Redesigning a minibinder against lambda head decoration protein D

The target is bacteriophage lambda head decoration protein D, from unclassified Candidatus Kentron.

Target sequence: MATYHEPINLQDLLLHEIHPPWSRDKKPLLEGNVCVMGEVFSLVDGKYRPFDPAGAGDAGIAHSVSTEAVDATDEDKPVVATARGAMLDVDQLVWPDGITEVQKAAALVQLDARGIKTVTTLS

Starting binder sequence: SEEEEMLRNFKLFVEAYKDSEKILKELEEMVLEMMEEYPDYYDPEFLREMYEYIRERLRALAQ

Computed backbone of the complex, before any changes:
Amino acid sequence: MATYHEPINLQDLLLHEIHPPWSRDKKPLLEGNVCVMGEVFSLVDGKYRPFDPAGAGDAGIAHSVSTEAVDATDEDKPVVATARGAMLDVDQLVWPDGITEVQKAAALVQLDARGIKTVTTLS
Amino acid sequence: SEEEEMLRNFKLFVEAYKDSEKILKELEEMVLEMMEEYPDYYDPEFLREMYEYIRERLRALAQ
């Protein structure tokens, strides 16, 4: 039985945030993608997409974390992500299928380097 | 209040990144921007406390 659940609302994911206007960025989610709250993004050519741990260049760098669900299947859509000055519940992050624990750890280091801390909370 | 909560979170992050000159300088720039762009919005004592806090930590890191 799996006891994990997806974030119900932003306060489950975003535990602390210094200053929302400074901490969050709004950028296009690249056409062809659907994201959910907590999804780890890479930033490629000014657009977000789901982080790809095997990706080349910027596609393989964990950059920001989505604060909302967005469906950009048919065209680029704006999405708000936390990009700095935030502390997130690590168990609420949404990862690509097949990601390993080593790859997650590397991504968390990348987020930390940008000022995005991750912590485990009591559930 | 919102300012009290922001100050608590600011101090939390300054301490969490106490060894990162890069992040601390970004936090200092945020405070300076708040002081310059929004001089009448925030309590001047609040802004001063944020600035003095980050400056003290930056001085400590430089030593």

All structures and binding effects described here are computed predictions, not measurements.

The first design makes the swaps N9H+E26Y. The binder's Asn9, on helix 1, hydrogen-bonds to target His16 and the Glu17 backbone, while its Glu26, on helix 2, only grazes target Trp22. Predicted binding is greatly reduced, and the binder cannot be placed reliably. Disturbing the Asn9 bonds is a plausible cause, but the two swaps cannot be separated.

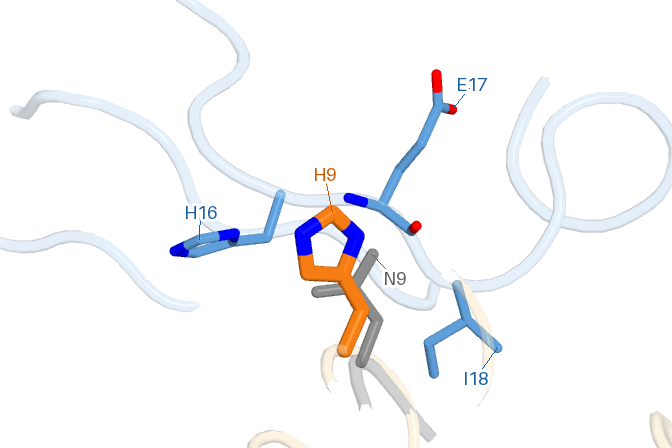
N9H beside target His16, Glu17 and Ile18, with the old side chain gray, the new one orange and target residues blue. The close-ups each come from a single predicted structure, whose polar contacts are dashed; some don't hold up in repeat predictions, and the text doesn't count them.

Again from the start, N9A+F13E alters Asn9 together with helix 1's Phe13, which rests against target Ile18, Gly85, Ala86 and Met87. The pair is computed to be strongly unfavorable, leaving no dependable binding arrangement. Alanine cannot make side-chain hydrogen bonds, and glutamate brings charge to a largely nonpolar patch, so either could be responsible.

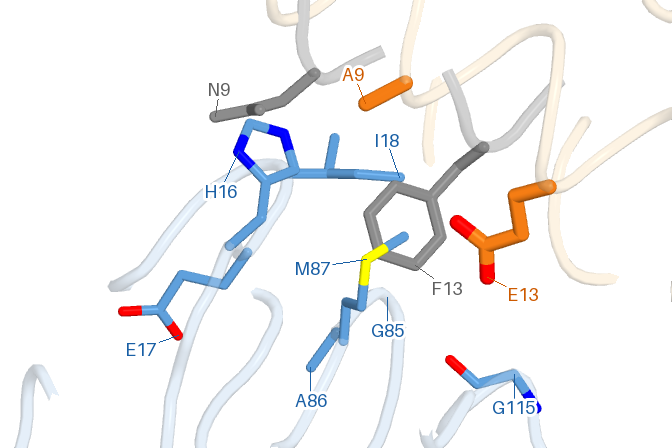
N9A+F13E among target residues including His16, Ile18 and Met87.

L27F+M30F changes helix 2, where Leu27 touches target Trp22 and Met30 touches target Ile18, His19 and Trp22. This design outperforms the start in silico and becomes the running best. Phe27 reaches target Ile18 as well as Trp22, and Phe30 keeps the methionine's partners. On helix 1, Met6 now meets target His19, and Phe13 adds target His16 and Glu17. The larger rings probably fill the space around Ile18 and Trp22 more fully, though neither can take the credit alone.

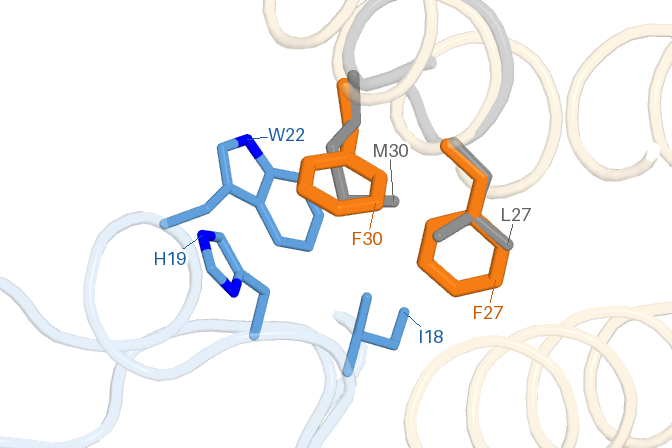
L27F+M30F with target Ile18, His19 and Trp22.

On that background, I23E+F30M replaces helix 2's Ile23, which lies against target Arg114, and removes the Phe30 ring from target Ile18, His19 and Trp22. Predicted binding is sharply reduced, and the placement becomes uncertain. Glutamate might seem a natural partner for arginine, but isoleucine may be covering the nonpolar part of that side chain, where a charge would be costly to bury. The share due to F30M is not isolated.

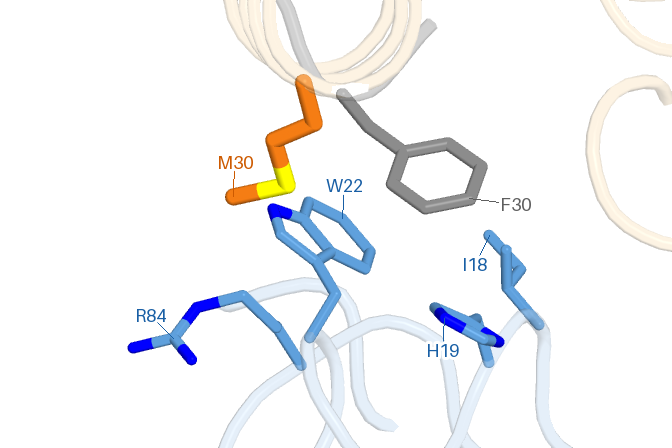
F30M laid onto the earlier design's pose, near target Ile18, His19, Trp22 and Arg84.

F13L shrinks a binder residue that spans target His16 to Ile18 and Gly85 to Met87. Predicted binding is improved, so the running best now carries F13L+L27F+M30F. Leu13 keeps all those partners except His16. The binder's Ala16 backbone gains a hydrogen bond to target Lys117, its Tyr17 gains one to that lysine's backbone, and its Ile23 reaches target Gly115. A smaller hydrophobic side chain seems to let its neighbors settle closer.

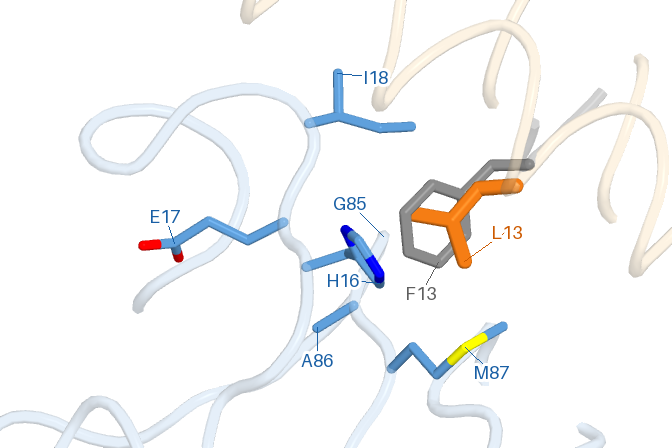
F13L with target His16 to Ile18 and Gly85 to Met87.

N9R replaces the binder asparagine that touches and hydrogen-bonds to target His16 and Glu17. The swap is computed to be unfavorable and is dropped. Arg9 bonds to the target backbone at Glu17 and Ile18 but loses His16, suggesting that a long side chain overshoots a useful partner.

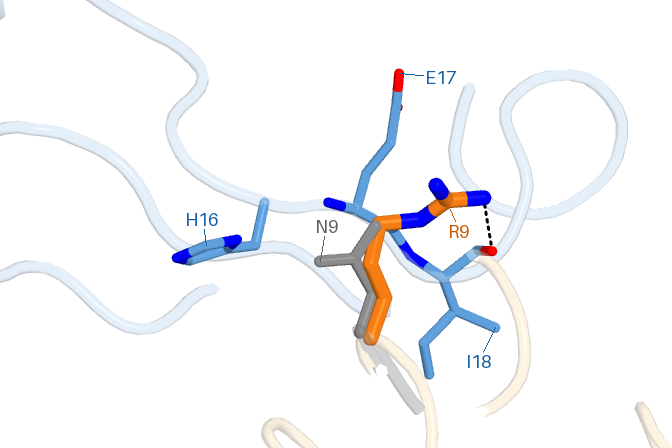
N9R with target His16, Glu17 and Ile18.

L13F+F27L restores two starting residues. Leu13 sits between target Ile18 and Met87, and Phe27 touches target Ile18, Trp22 and Gly85. The design underperforms the running best in silico. Phe13 regains target His16, but Leu27 keeps only Trp22, binder Phe10 leaves target Ile18, and both hydrogen bonds to target Lys117 disappear. This fits a preference for less bulk at 13 and perhaps more at 27.

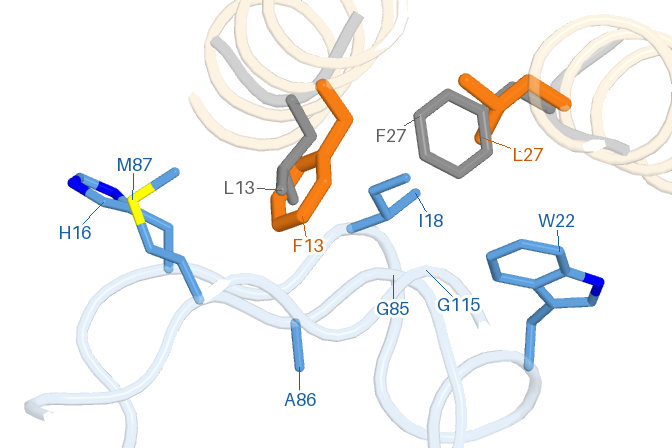
L13F+F27L among target residues including His16, Ile18, Trp22 and Met87.

R8F+L13P changes helix 1 at Arg8, which has no lasting target contact, and at Leu13 in its nonpolar patch. Predicted binding is greatly reduced, with no trustworthy model of the complex. Proline lacks the backbone NH that a helix needs, so distortion of helix 1 is a likely cause, although R8F may contribute.

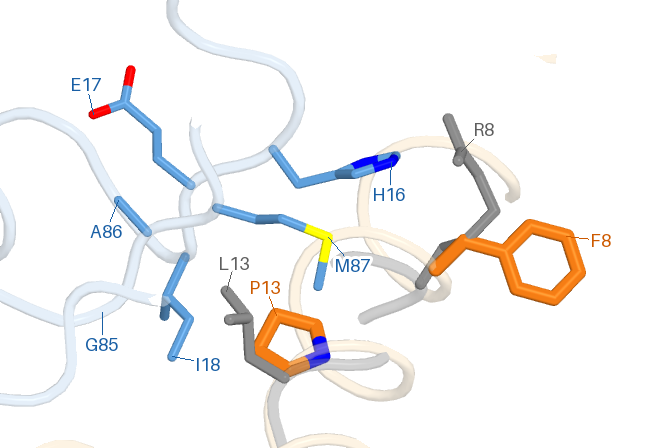
R8F+L13P laid onto the earlier design's pose, near target His16 to Ile18 and Gly85 to Met87.

N9T+Y17H alters two hydrogen-bonding residues of helix 1. Asn9 engages target His16 and Glu17, while Tyr17 bonds to the target backbone at Asp112, Ile116 and Lys117 and lies against Gly115. In silico, this design underperforms by a wide margin. Thr9 instead touches target Ile18 and Trp22, His17 bonds to the backbone of target Ala113, and binder Ile23 leaves target Arg114. Such different partners suggest that the binder has shifted after losing two anchors.

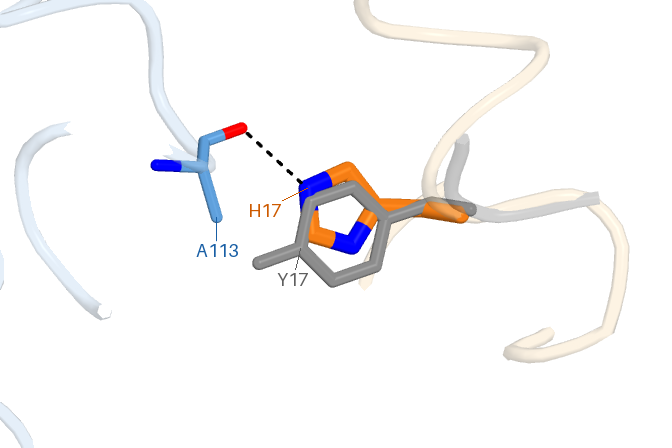
Y17H near target Ala113, with the old binder laid onto the new pose.

E5R reverses the charge of a helix 1 residue with no consistent target partner. Predicted binding is essentially unchanged, and the running best stands. Arg5 finds no lasting partner either, which probably explains the indifference.

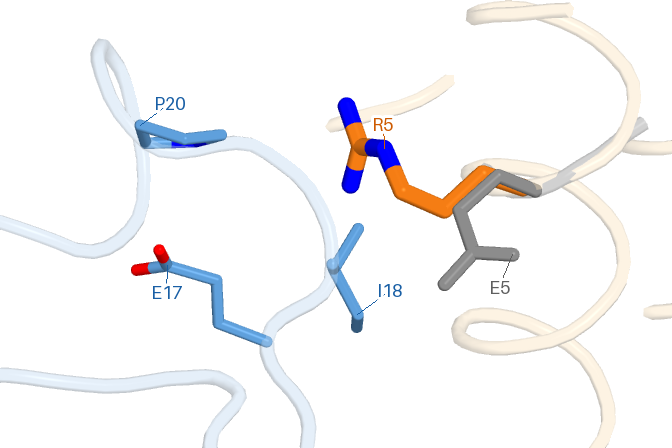
E5R with target Glu17, Ile18 and Pro20.

L12I reshapes a helix 1 side chain lying against target His16 and Met87. The swap is computed to be about neutral and is not kept. Ile12 holds both partners, with small contact changes nearby, so either hydrophobic shape appears to serve.

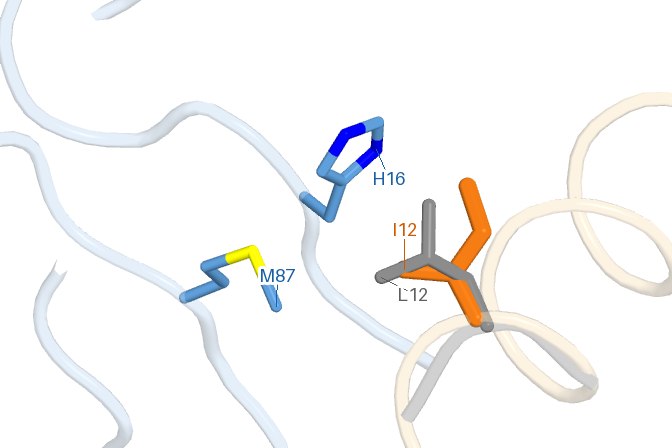
L12I with target His16 and Met87.

N9D+Y17F puts a charge on the residue bonded to target His16 and Glu17, and removes the tyrosine hydroxyl facing the target backbone. The design performs about level with the running best in silico and is not adopted. Asp9 retains the His16 bond. Phe17 loses the tyrosine's hydrogen bonds but lies against target Asp112, Gly115, Ile116 and Lys117, suggesting that the ring matters more than the hydroxyl.

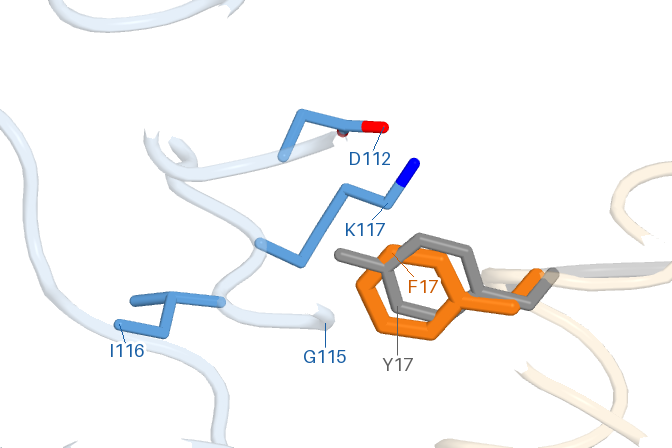
Y17F with target Asp112, Gly115, Ile116 and Lys117.

E5R+N9D combines swaps at the binder's unengaged Glu5 and at Asn9, the partner of target His16 and Glu17. Predicted binding is roughly unchanged, so neither is carried forward. Asp9 preserves the asparagine's contacts, and Arg5 now bonds to the target backbone at Glu17 and Ile18. The added bonds bring no evident gain, perhaps because they merely replace bonds to water.

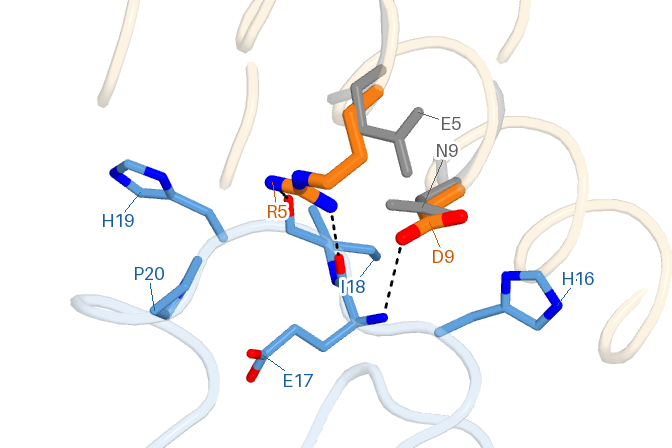
E5R+N9D with target His16 through Pro20.

Y17D+I23M changes the binder's Tyr17, between target Asp112 and Lys117, and its Ile23, against target Arg114 and Gly115. The pair is computed to be unfavorable. Met23 keeps the same partners, while Asp17 forms a salt bridge with Lys117 but sits near the like-charged Asp112. Other contacts rearrange, and binder Ala16 loses its hydrogen bond. Repulsion and the missing ring may outweigh the salt bridge.

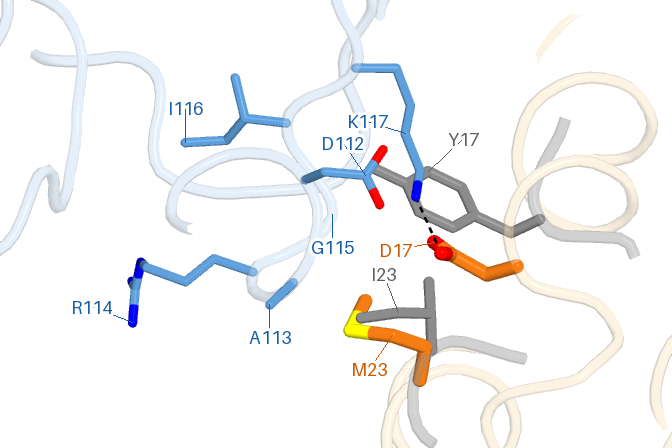
Y17D+I23M with target Asp112 through Lys117.

Y38E changes a binder loop residue that makes no regular contact with the target. Predicted binding stays about the same, and the swap is left behind. Glu38 also stays unengaged, probably too distant to matter much.

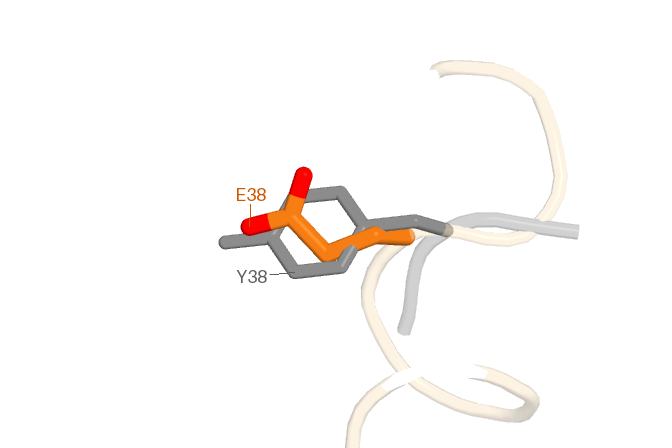
Y38E, with no target residue close enough to draw.

K22R exchanges positive side chains on helix 2, where Lys22 bonds to the backbone of target Ala113. The computed effect is about neutral, leaving the running best in place. Arg22 makes the same bond, so either donor seems adequate, even though binder Leu13 loses touch with target Glu17 and Met87.

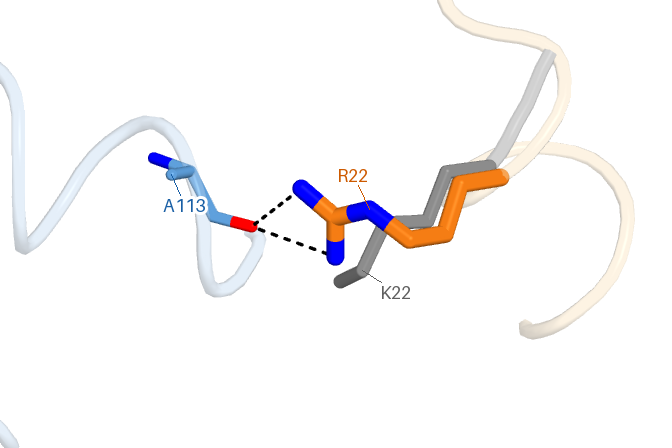
K22R with target Ala113.

Y17F+F30M removes the binder hydroxyl bonded to the target backbone and the ring against target Ile18, His19 and Trp22. Predicted binding is about unchanged, and the pair is not retained. Phe17 still covers the tyrosine's site, and Met30 keeps the ring's partners. Methionine thus looks acceptable at 30, which points toward I23E as the trouble in I23E+F30M, although the backgrounds differ.

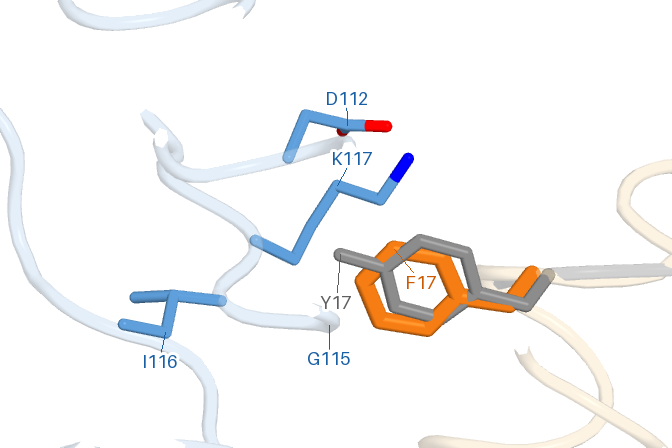
Y17F beside target Asp112 and Gly115 to Lys117.

L13F+Y17F enlarges the binder residue between target Ile18 and Met87 and again removes the backbone-bonding hydroxyl of Tyr17. This design underperforms the running best in silico. Phe13 adds target His16 and Phe17 stays in its site, but binder Met6, Asn9 and Phe27 lose packing against target His19, Glu17 and Gly85, respectively. Since Y17F is tolerated in two other pairings, bulk at 13 is the likelier cause.

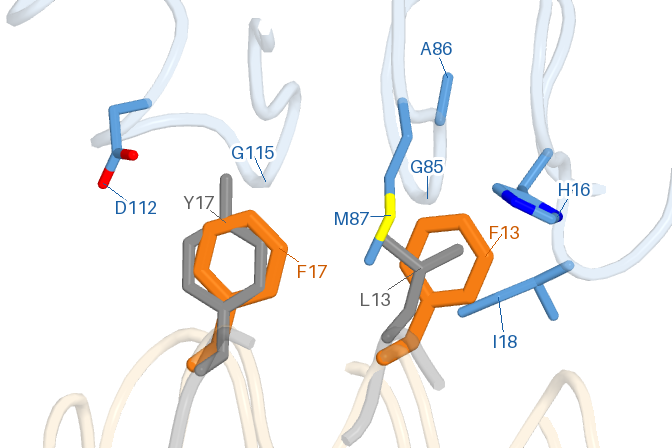
L13F+Y17F among target residues including Ile18, Met87, Asp112 and Gly115.

The best design overall carries F13L+L27F+M30F. Its predicted binding is greatly improved over the start, and its interface is modelled with confidence.

Final binder sequence: SEEEEMLRNFKLLVEAYKDSEKILKEFEEFVLEMMEEYPDYYDPEFLREMYEYIRERLRALAQ

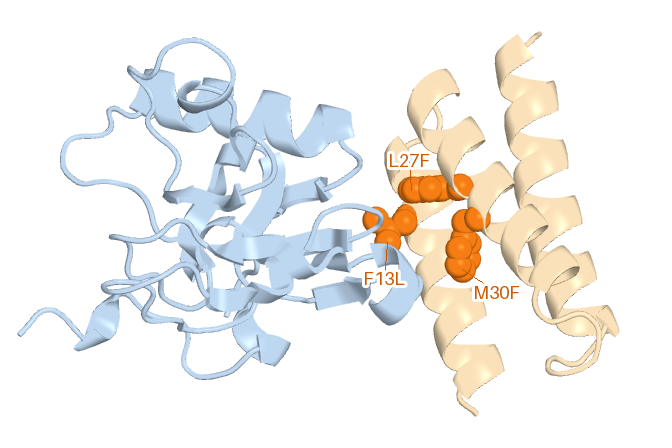
The final complex, with the target pale blue, the binder pale orange and the side chains that differ from the start as orange spheres.

The predictions favor a binder that surrounds target Ile18 and covers Trp22 and Met87 with well-fitted hydrophobic side chains. On helix 1, that means leucine rather than phenylalanine at 13, alongside Phe10 and leucine or isoleucine at 12. On helix 2, phenylalanines at 27 and 30 are favored as a pair, though methionine appears tolerable at 30.

Around this core, the predictions favor a short polar residue at binder position 9, asparagine or aspartate, that bonds to target His16, and a tyrosine or phenylalanine at 17 against target Asp112 to Lys117. Position 23 appears best kept hydrophobic, and lysine or arginine serves at 22. Designs with charge at 13, 17 or 23, proline at 13, or histidine at 17 all fare worse in silico, though each includes a second swap, and arginine at 9 is unfavorable on its own. The charge swaps tried at the peripheral positions 5 and 38 offer no predicted gain.